# Nanobody mutations at a helical surface of a GntR family regulator

The nanobody covers a helical surface of a GntR family transcriptional regulator from Paracoccaceae. One stretch of this surface mixes glutamates with small and hydrophobic side chains, while another interleaves leucines with arginines.

Target sequence: MPDLDADPVAPSETSAPAPQGPLHEQVFRRLSADLMAGRFAAGQKLPLRALAVEMGTSLMPVRDAVQRLESLGALVSTPGRTMMVPQLSSEERADLIRLRMLLETETVHAAAERRSEEDLADLSEDNAAMRIAAERGDTTAFLAANLRFHRGLAAAARIHFLEALLDPLWMRLGPVVRELTPDRANMLRTTDYHDQILRALLRRDGAAAQAALSADVMDGVQAITAGALPQG

Starting nanobody: QVQLVESGGGLVQPGGSLRLSCVDSRSISKYDIMNWYRQAPGKERELVAALVIRGTGVYADSVKGRFTISRDNAKNTVYLQMRDLKPEDTAVYYCNLLPLLSGGGDPWGQGTQVTVSS

In silico complex, binder last:
């Protein structure tokens, strides 16, 4: 008469949050985010032992993670088998911009149609964080918040596969933007373009969102491809 | 053409508290972003707090945990509650509206002086 399928035994042996995924996945996610946010310089070598020490892990999870990053083109091998952040030519930088424009204009158009109120709130928080960082001249915090803003647009678009296509482009771009060391005026202008994107999303206006995103990306295009920011 | 009026500044000892007010003669939309800036002598104006679309405060690291931004819709007023004040918080504080819906200008108030000194 007892019903034996009513109660699974509750887990009793863990009181701490479980680690999120295998260790090599955690290392991969951290290194990916660091690349996209510009925490590594173009041409910087990433010796496996140094990374393992920094991350508090053995060599194998790090080796697995950097091999995945190499397969995505975000890292390259050197003679002696040390991984390095690629140094991109002006032509390669222009091609990154071209591919970004193709994907991200579709992204913001879909985001304008599909965004939730929570998406708008998250995006406005990230742009406010960008403005705070820009006004302090904190380039590191600025780049991190800008990455969150653009990833938030991709999430709001609700398009399968989109982030997997964009992430490798952003991984290559992060070191380039770090190298440019944008000044306060450049960073504040970016936040103004992002306000225009937010306004378009508020109104669900896909064409306006595309125009604002295009202006944002194109504002940096000469500096990115030439390797120097225009002086204002 | 100033539409914003700041008040509540003054002289306070370290560790003290002040609440700044910013009154707008027009209704504030939930989509408007209200900002508190400060400018210390010889420094650039900096954003220290923003009240964004969610009604959430976003803060500079230097004030996080000590300052709280909020609003009272019935009074068309935005507040900056400042606790545990330090000498480095000494500045003129300005509020500023970013109107996402209307797209109008960014009006600035005249500011209110906060001085933290023993």
């Amino acid at each position: 008469m007892p019903d034996l399928d009513a109660d699974p035994v509750a887990p009793s042996e863990t009181s701490a949050p479980a680690p999120q995924g295998p260790l090599h996945e955690q290392v991969f996610r951290r290194l990916s985010a660091d690349l996209m946010a510009g925490r590594f310089a173009a041409g910087q070598k990433l010796p496996l032992r140094a990374l393992a020490v920094e991350m508090g892990t053995s060599l194998m999870p790090v080796r697995d993670a950097v091999q995945r990053l190499e397969s995505l083109g975000a890292l390259v091998s050197t003679p002696g088998r040390t991984m390095m952040v690629p140094q991109l030519s002006s032509e390669e930088r222009a091609d990154l911009i071209r591919l970004r424009m193709l994907l991200e204009t579709e992204t913001v158009h879909a985001a304008a149609e599909r965004r939730s109120e929570e998406d708008l709130a998250d995006l406005s928080e990230d742009n406010a964080a960008m403005r705070i960082a820009a006004e302090r001249g904190d380039t590191t915090a600025f780049l991190a918040a800008n990455l969150r803003f653009h990833r938030g647009l991709a999430a709001a678009a609700r398009i399968h596969f989109l982030e997997a296509l964009l992430d490798p482009l952003w991984m290559r771009l992060g070191p380039v933007v770090r190298e440019l060391t944008p000044d306060r005026a450049n960073m504040l202008r970016t936040t103004d373009y992002h306000d225009q994107i937010l306004r378009a999303l508020l109104r669900r206006d896909g064409a306006a969102a595309q125009a604002a995103l295009s202006a944002d990306v194109m504002d940096g295009v000469q500096a990115i491809t030439a390797g120097a920011l225009p002086q204002g | 053409q100033v539409q914003l009026v700041e008040s509540g500044g003054g002289l306070v000892q370290p560790g003290g508290s002040l609440r700044l007010s910013c009154v707008d003669s027009r209704s504030i939309s939930k989509y408007d972003i209200m900002n508190w800036y400060r400018q210390a002598p010889g420094k650039e104006r900096e954003l220290v707090a923003a009240l964004v679309i969610r009604g959430t405060g976003v803060y500079a690291d230097s004030v996080k945990g000590r300052f709280t931004i909020s609003r009272d819709n019935a009074k068309n007023t935005v507040y900056l509650q400042m606790r545990d004040l330090k000498p480095e918080d000494t500045a003129v504080y300005y509020c500023n509206l970013l109107p996402l819906l209307s797209g109008g200008g960014d009006p600035w108030g005249q500011g209110t002086q906060v001085t933290v000194s023993s």

All structures and outcomes come from computational prediction, with nothing measured in the laboratory. Numbering is sequential along each chain, not by an antibody scheme. Each variant is made from, and compared with, the best design so far, called the working design.

## CDR3 and the target's Asp195–Leu202 stretch

Leu98Tyr replaces a CDR3 leucine that rests against target Asp195. Given this mutation, the variant is expected to roughly equal the working design in binding, and it is not kept. Tyrosine preserves the contact and hydrogen-bonds to target Arg199, so a larger side chain seems to fit without clear benefit.

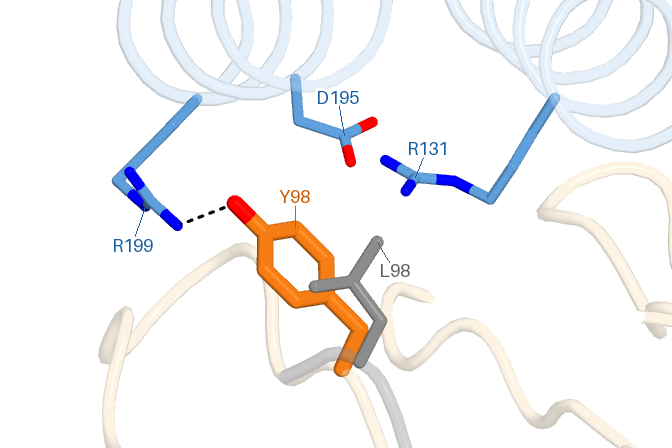
Leu98Tyr with target Arg131, Asp195 and Arg199; the old side chain is gray, the new one orange and the target's residues blue. The close-ups each come from a single predicted structure, whose polar contacts are dashed; only those that persist from model to model count as bonds in the text.

Leu98Ile + Pro99Asp + Leu101Ala alters residues that respectively meet target Asp195, graze Arg199 and lie against Leu202. Due to these mutations, the predicted interaction is severely undermined, and no reliable pose emerges. Reshaping both leucines may loosen the loop's hold, but no single mutation can be blamed.

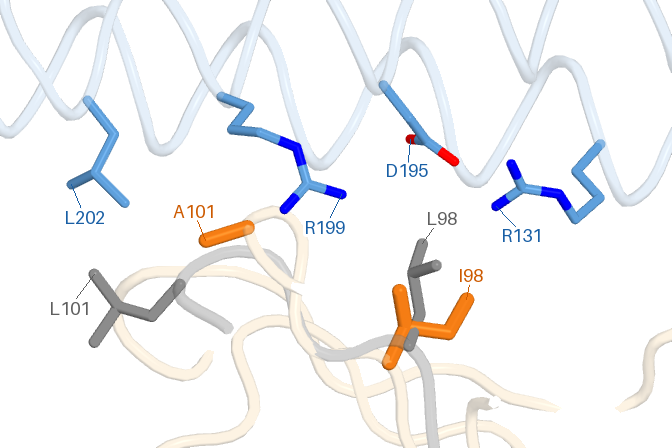
Leu98Ile and Leu101Ala, overlaid on the earlier pose, with target Asp195, Arg199 and Leu202.

## CDR2 and the target's Leu120–Ile132 stretch

In Ala50Val + Arg54Pro + Tyr59Leu, the outer positions only brush target Ala128 and Ile132, whereas the arginine lies on target Ala121 and forms salt bridges with Asp122 and Glu125. The variant is predicted to bind far more weakly than the working design. Its placement is uncertain; lost charge pairing and a proline-constrained backbone are possible causes.

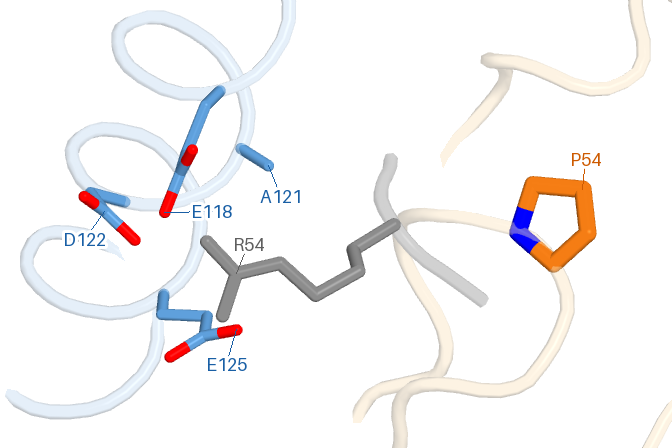
Arg54Pro, overlaid on the earlier pose, with target Glu118, Ala121, Asp122 and Glu125.

Val52Gly removes a side chain seated against target Ser124 and Glu125. Given this deletion of bulk, the variant is expected to fall far short of the working design. The model finds no dependable pose, probably because glycine leaves a gap and makes the loop more flexible.

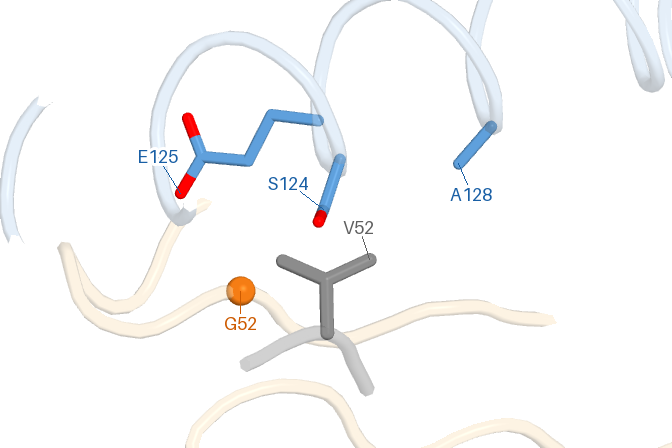
Val52Gly with target Ser124, Glu125 and Ala128.

Ile53Val shortens the residue nestled among target Leu120, Ala121 and Ser124. Due to this mutation, the modelled interaction is greatly weakened, with no convincing placement. Only one carbon is lost, suggesting that this patch needs the full reach of isoleucine.

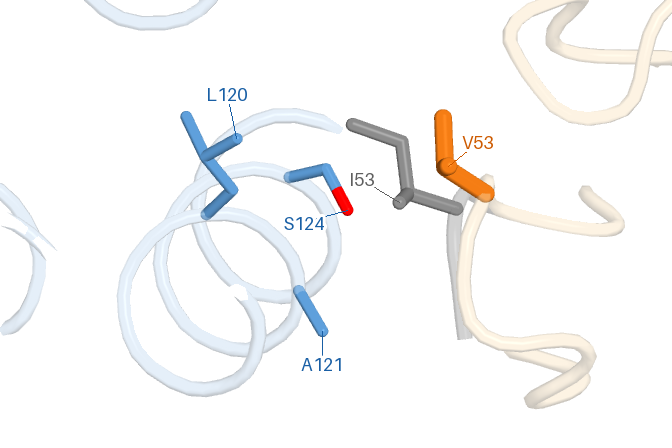
Ile53Val, overlaid on the earlier pose, with target Leu120, Ala121 and Ser124.

## Around the target's Arg199 and Glu125

Pro99Asp, now alone, changes a CDR3 residue at the fringe of target Arg199. The variant is predicted to bind much more strongly, and it becomes the working design. Asp99 itself remains marginal, but nanobody Ile53 gains a backbone hydrogen bond to target Ser124, and nanobody Arg54 a salt bridge to target Glu118. A freer backbone or a negative charge near the target's arginines may let the whole nanobody settle better.

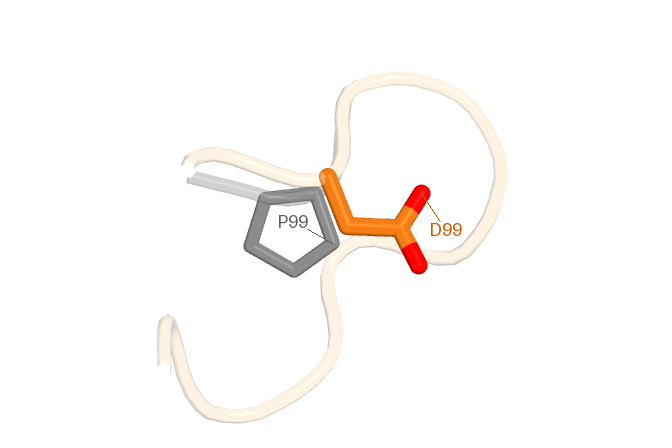
Pro99Asp, with no target residue close enough to be drawn.

Val58Trp enlarges a CDR2 residue lying across target Glu125, Ala128 and Ala129. Given the tryptophan, the variant is expected to bind far less well than the working design. No credible pose is found, plausibly because the helix sits too close here to admit an indole ring.

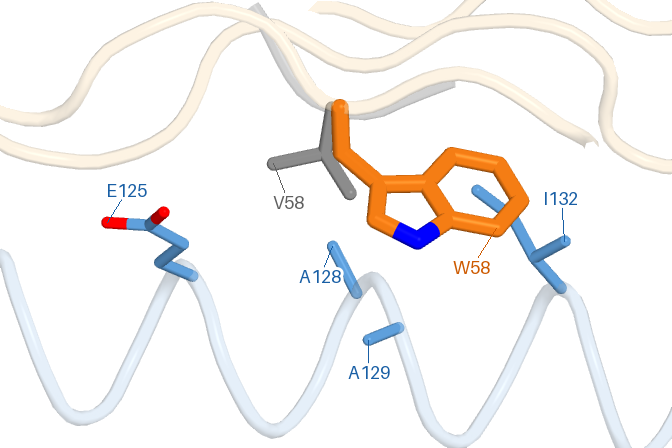
Val58Trp, overlaid on the earlier pose, with target Glu125, Ala128, Ala129 and Ile132.

Gly103Asp adds a carboxylate where CDR3 skims target Arg199. Due to this mutation, the predicted interaction is reinforced, and Asp103 is carried forward. Its own contact stays slight, but neighboring nanobody Ser102 gains a backbone hydrogen bond to that arginine. The acid probably complements this basic region and helps position the loop.

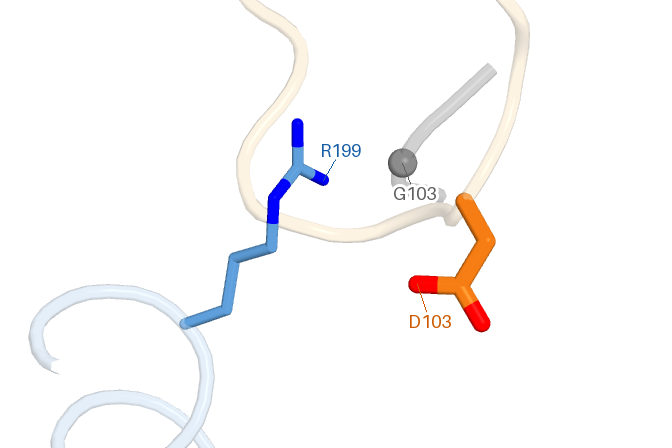
Gly103Asp beside target Arg199.

Arg54Ile replaces the CDR2 arginine, which at this stage covers target Ala121 and pairs with Asp122. The variant is predicted to show much weaker binding than the working design. Ile54 meets target Glu117, which also gains a salt bridge from nanobody Lys30. However, nanobody Ile53, Val58 and Leu100 lose their respective contacts with target Ala121, Ala129 and Leu198. The positive charge apparently helps align the interface.

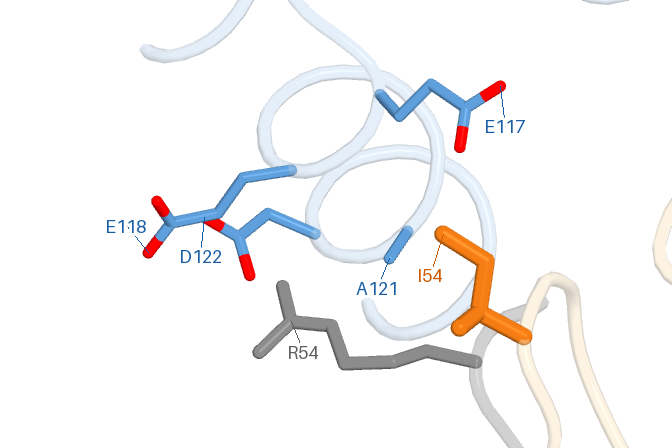
Arg54Ile with target Glu117, Glu118, Ala121 and Asp122.

## Packing against the target's Asp195, Leu202 and Ala128

Leu98Ser puts a small polar residue in place of the leucine against target Asp195. Given the serine, binding is expected to fall well below that of the working design, and the pose becomes unreliable. Since tyrosine was tolerated, the position seems to need bulk rather than leucine specifically.

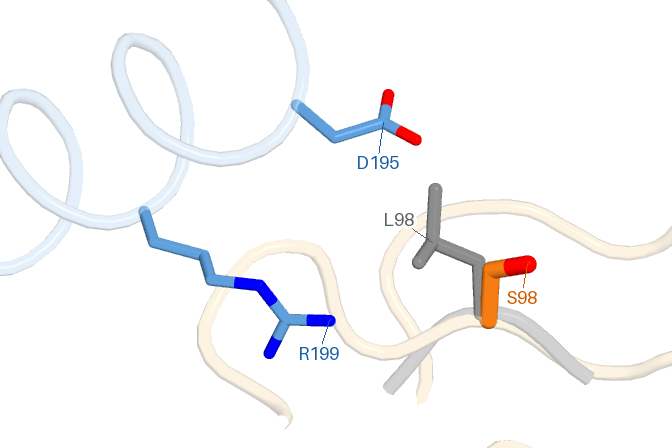
Leu98Ser, overlaid on the earlier pose, with target Asp195 and Arg199.

Leu101Ala trims the CDR3 side chain resting on target Leu202. The modelled interaction is essentially undisturbed by this mutation, and the working design stands. Ala101 scarcely reaches its partner, while nanobody Tyr31 gains contact with target Leu120, which may compensate.

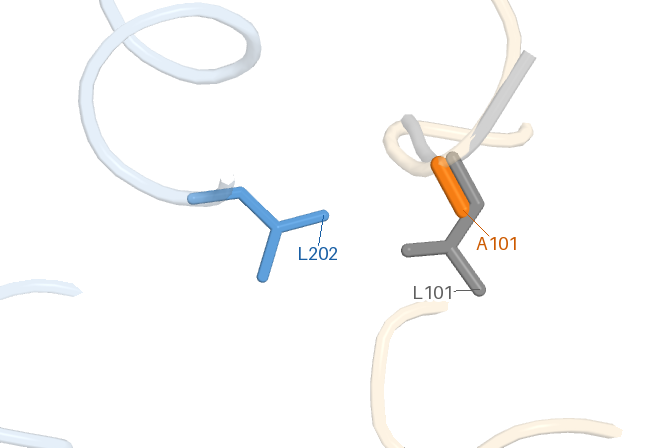
Leu101Ala beside target Leu202.

Ala50Lys lengthens a CDR2 residue in faint contact with target Ala128. The variant is predicted to bind far more weakly than the working design. Lys50 presses on that alanine, and new contacts form elsewhere with target Glu125 and Glu135. Yet nanobody Val58 loses target Glu125, and framework Glu44 and Arg45 lose target Arg184. The long side chain may tilt the nanobody off its seat.

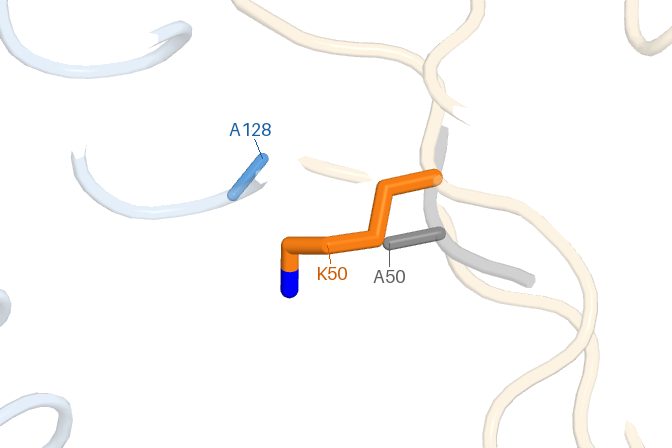
Ala50Lys beside target Ala128.

## Combinations across the CDR loops

Ile28Leu + Leu98Ile + Leu101Ala combines a CDR1 position lacking stable target contact with the leucines on target Asp195 and Leu202. Given these mutations, the variant is expected to trail the working design by a wide margin, with no trustworthy pose. Both unfavorable variants containing Leu101Ala also contain Leu98Ile, so the pair may be costly, although each includes another mutation.

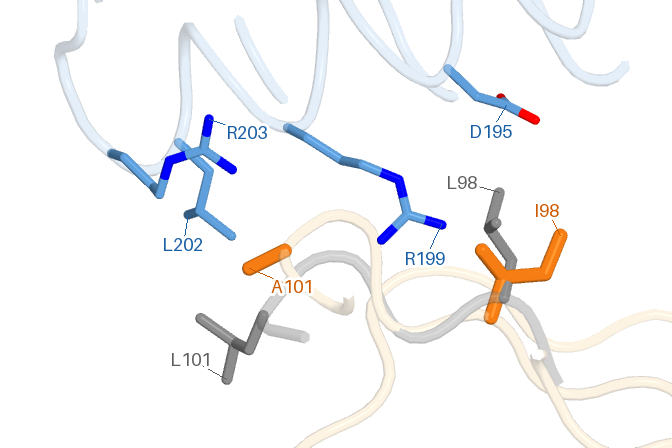
Leu98Ile and Leu101Ala, overlaid on the earlier pose, with target Asp195, Arg199, Leu202 and Arg203.

In Lys30Ser + Gly55Asp + Thr56Ile, the lysine grazes target Glu117, the glycine has no lasting partner, and the threonine now only brushes target Glu125. The predicted interaction is about unchanged by these mutations, and the variant is set aside. Ile56 lies against target Ala121 and Glu125, while Ser30 and Asp55 make no steady contact. Added packing might be offset by losing a positive charge near the target's glutamate.

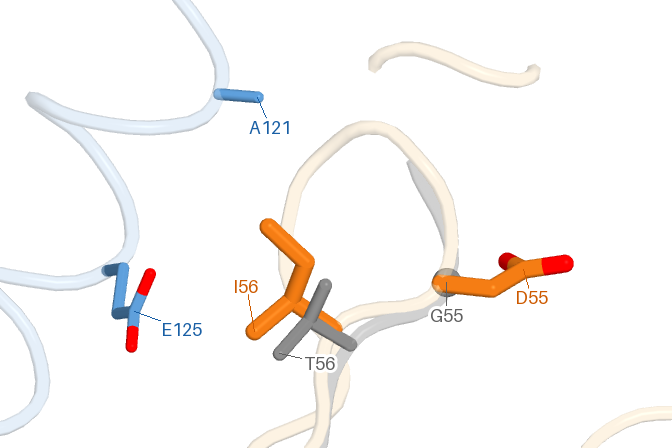
Gly55Asp and Thr56Ile with target Ala121 and Glu125.

Gly55Asp + Thr56Ile + Leu98Ile repeats those CDR2 mutations, retains nanobody Lys30 and changes the leucine on target Asp195. The variant is predicted to show stronger binding, and it becomes the working design. Ile56 rests on target Glu125, Ile98 maintains the Asp195 contact, and Asp55 still has no regular partner. Closer packing at position 56 may help, but the gain cannot be assigned to one mutation.

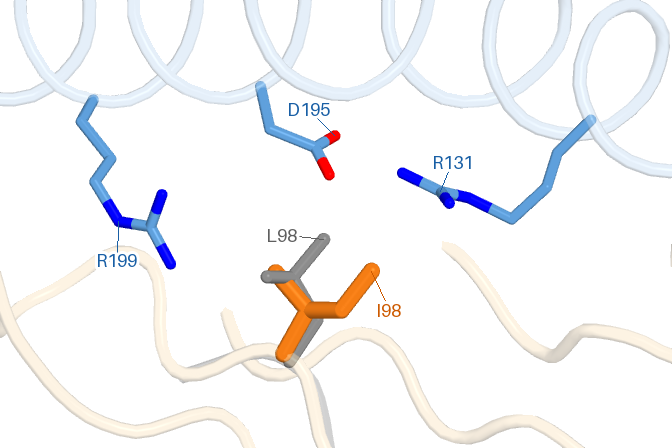
Leu98Ile with target Arg131, Asp195 and Arg199.

Arg54Leu + Asp99Pro + Leu100Ser changes the arginine now paired with target Glu118 and lying on Ala121, the aspartate near target Arg199, and a leucine against target Leu198 and Arg199. Given these mutations, the variant is expected to fall far behind the working design. It has no well-defined pose, consistent with the earlier preferences for Arg54 and Asp99; the serine's share is unknown.

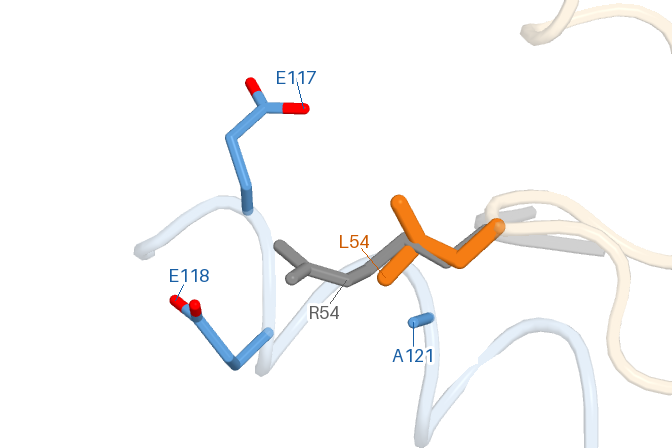
Arg54Leu, overlaid on the earlier pose, with target Glu117, Glu118 and Ala121.

Arg54Ala + Ile56Ser + Leu100Lys alters the same arginine and leucine, along with the isoleucine on target Glu125. Due to these mutations, the predicted interaction is heavily undermined, and the nanobody cannot be placed reliably. Lost charge pairing, reduced packing and a lysine beside target Arg199 could all contribute.

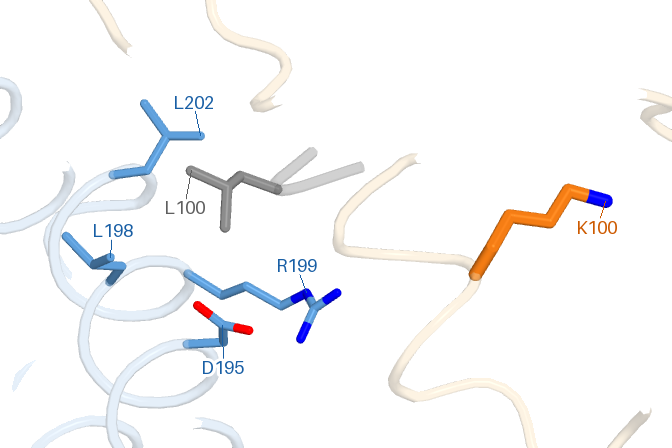
Leu100Lys, overlaid on the earlier pose, with target Asp195, Leu198, Arg199 and Leu202.

## The interface as a whole

The best design carries Gly55Asp + Thr56Ile + Leu98Ile + Pro99Asp + Gly103Asp. It has a confidently modelled interface and is predicted to bind far better than the starting nanobody.

Final nanobody: QVQLVESGGGLVQPGGSLRLSCVDSRSISKYDIMNWYRQAPGKERELVAALVIRDIGVYADSVKGRFTISRDNAKNTVYLQMRDLKPEDTAVYYCNLIDLLSDGGDPWGQGTQVTVSS

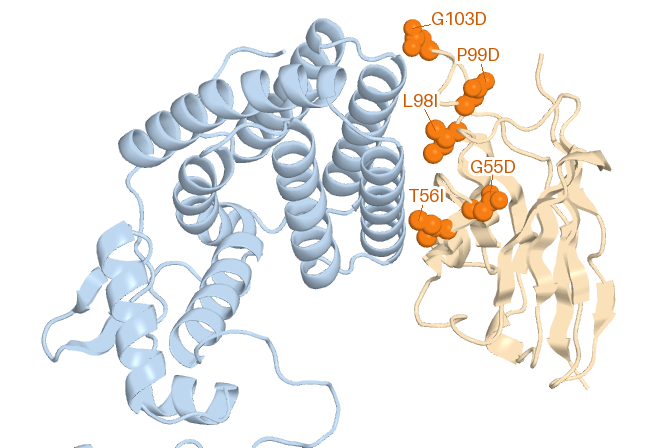
The final complex, with the target pale blue, the nanobody pale orange and side chains that differ from the start as orange spheres.

In CDR2, the predictions favor closely fitted aliphatic residues: Val52, Ile53 and Val58 against the target's Leu120–Ile132 stretch, possibly aided by Ile56. Nanobody Arg54 supplies a positive charge for the acidic patch around target Glu118.

In CDR3, they favor bulk at position 98 and acids at 99 and 103. In the final model, nanobody Asp103 pairs with target Arg203, Asp106 with target Arg199, and Leu100 rests against target Leu198 and Arg199. Nanobody Tyr31 and framework Tyr37, Glu44, Arg45, Glu46 and Leu47 also contact the target, but are never varied.

The predictions argue against shrinking nanobody positions 52, 53 or 98, placing large residues at 50 or 58, removing Arg54, or keeping proline at 99. Leu101 appears dispensable alone, but is best retained alongside Ile98.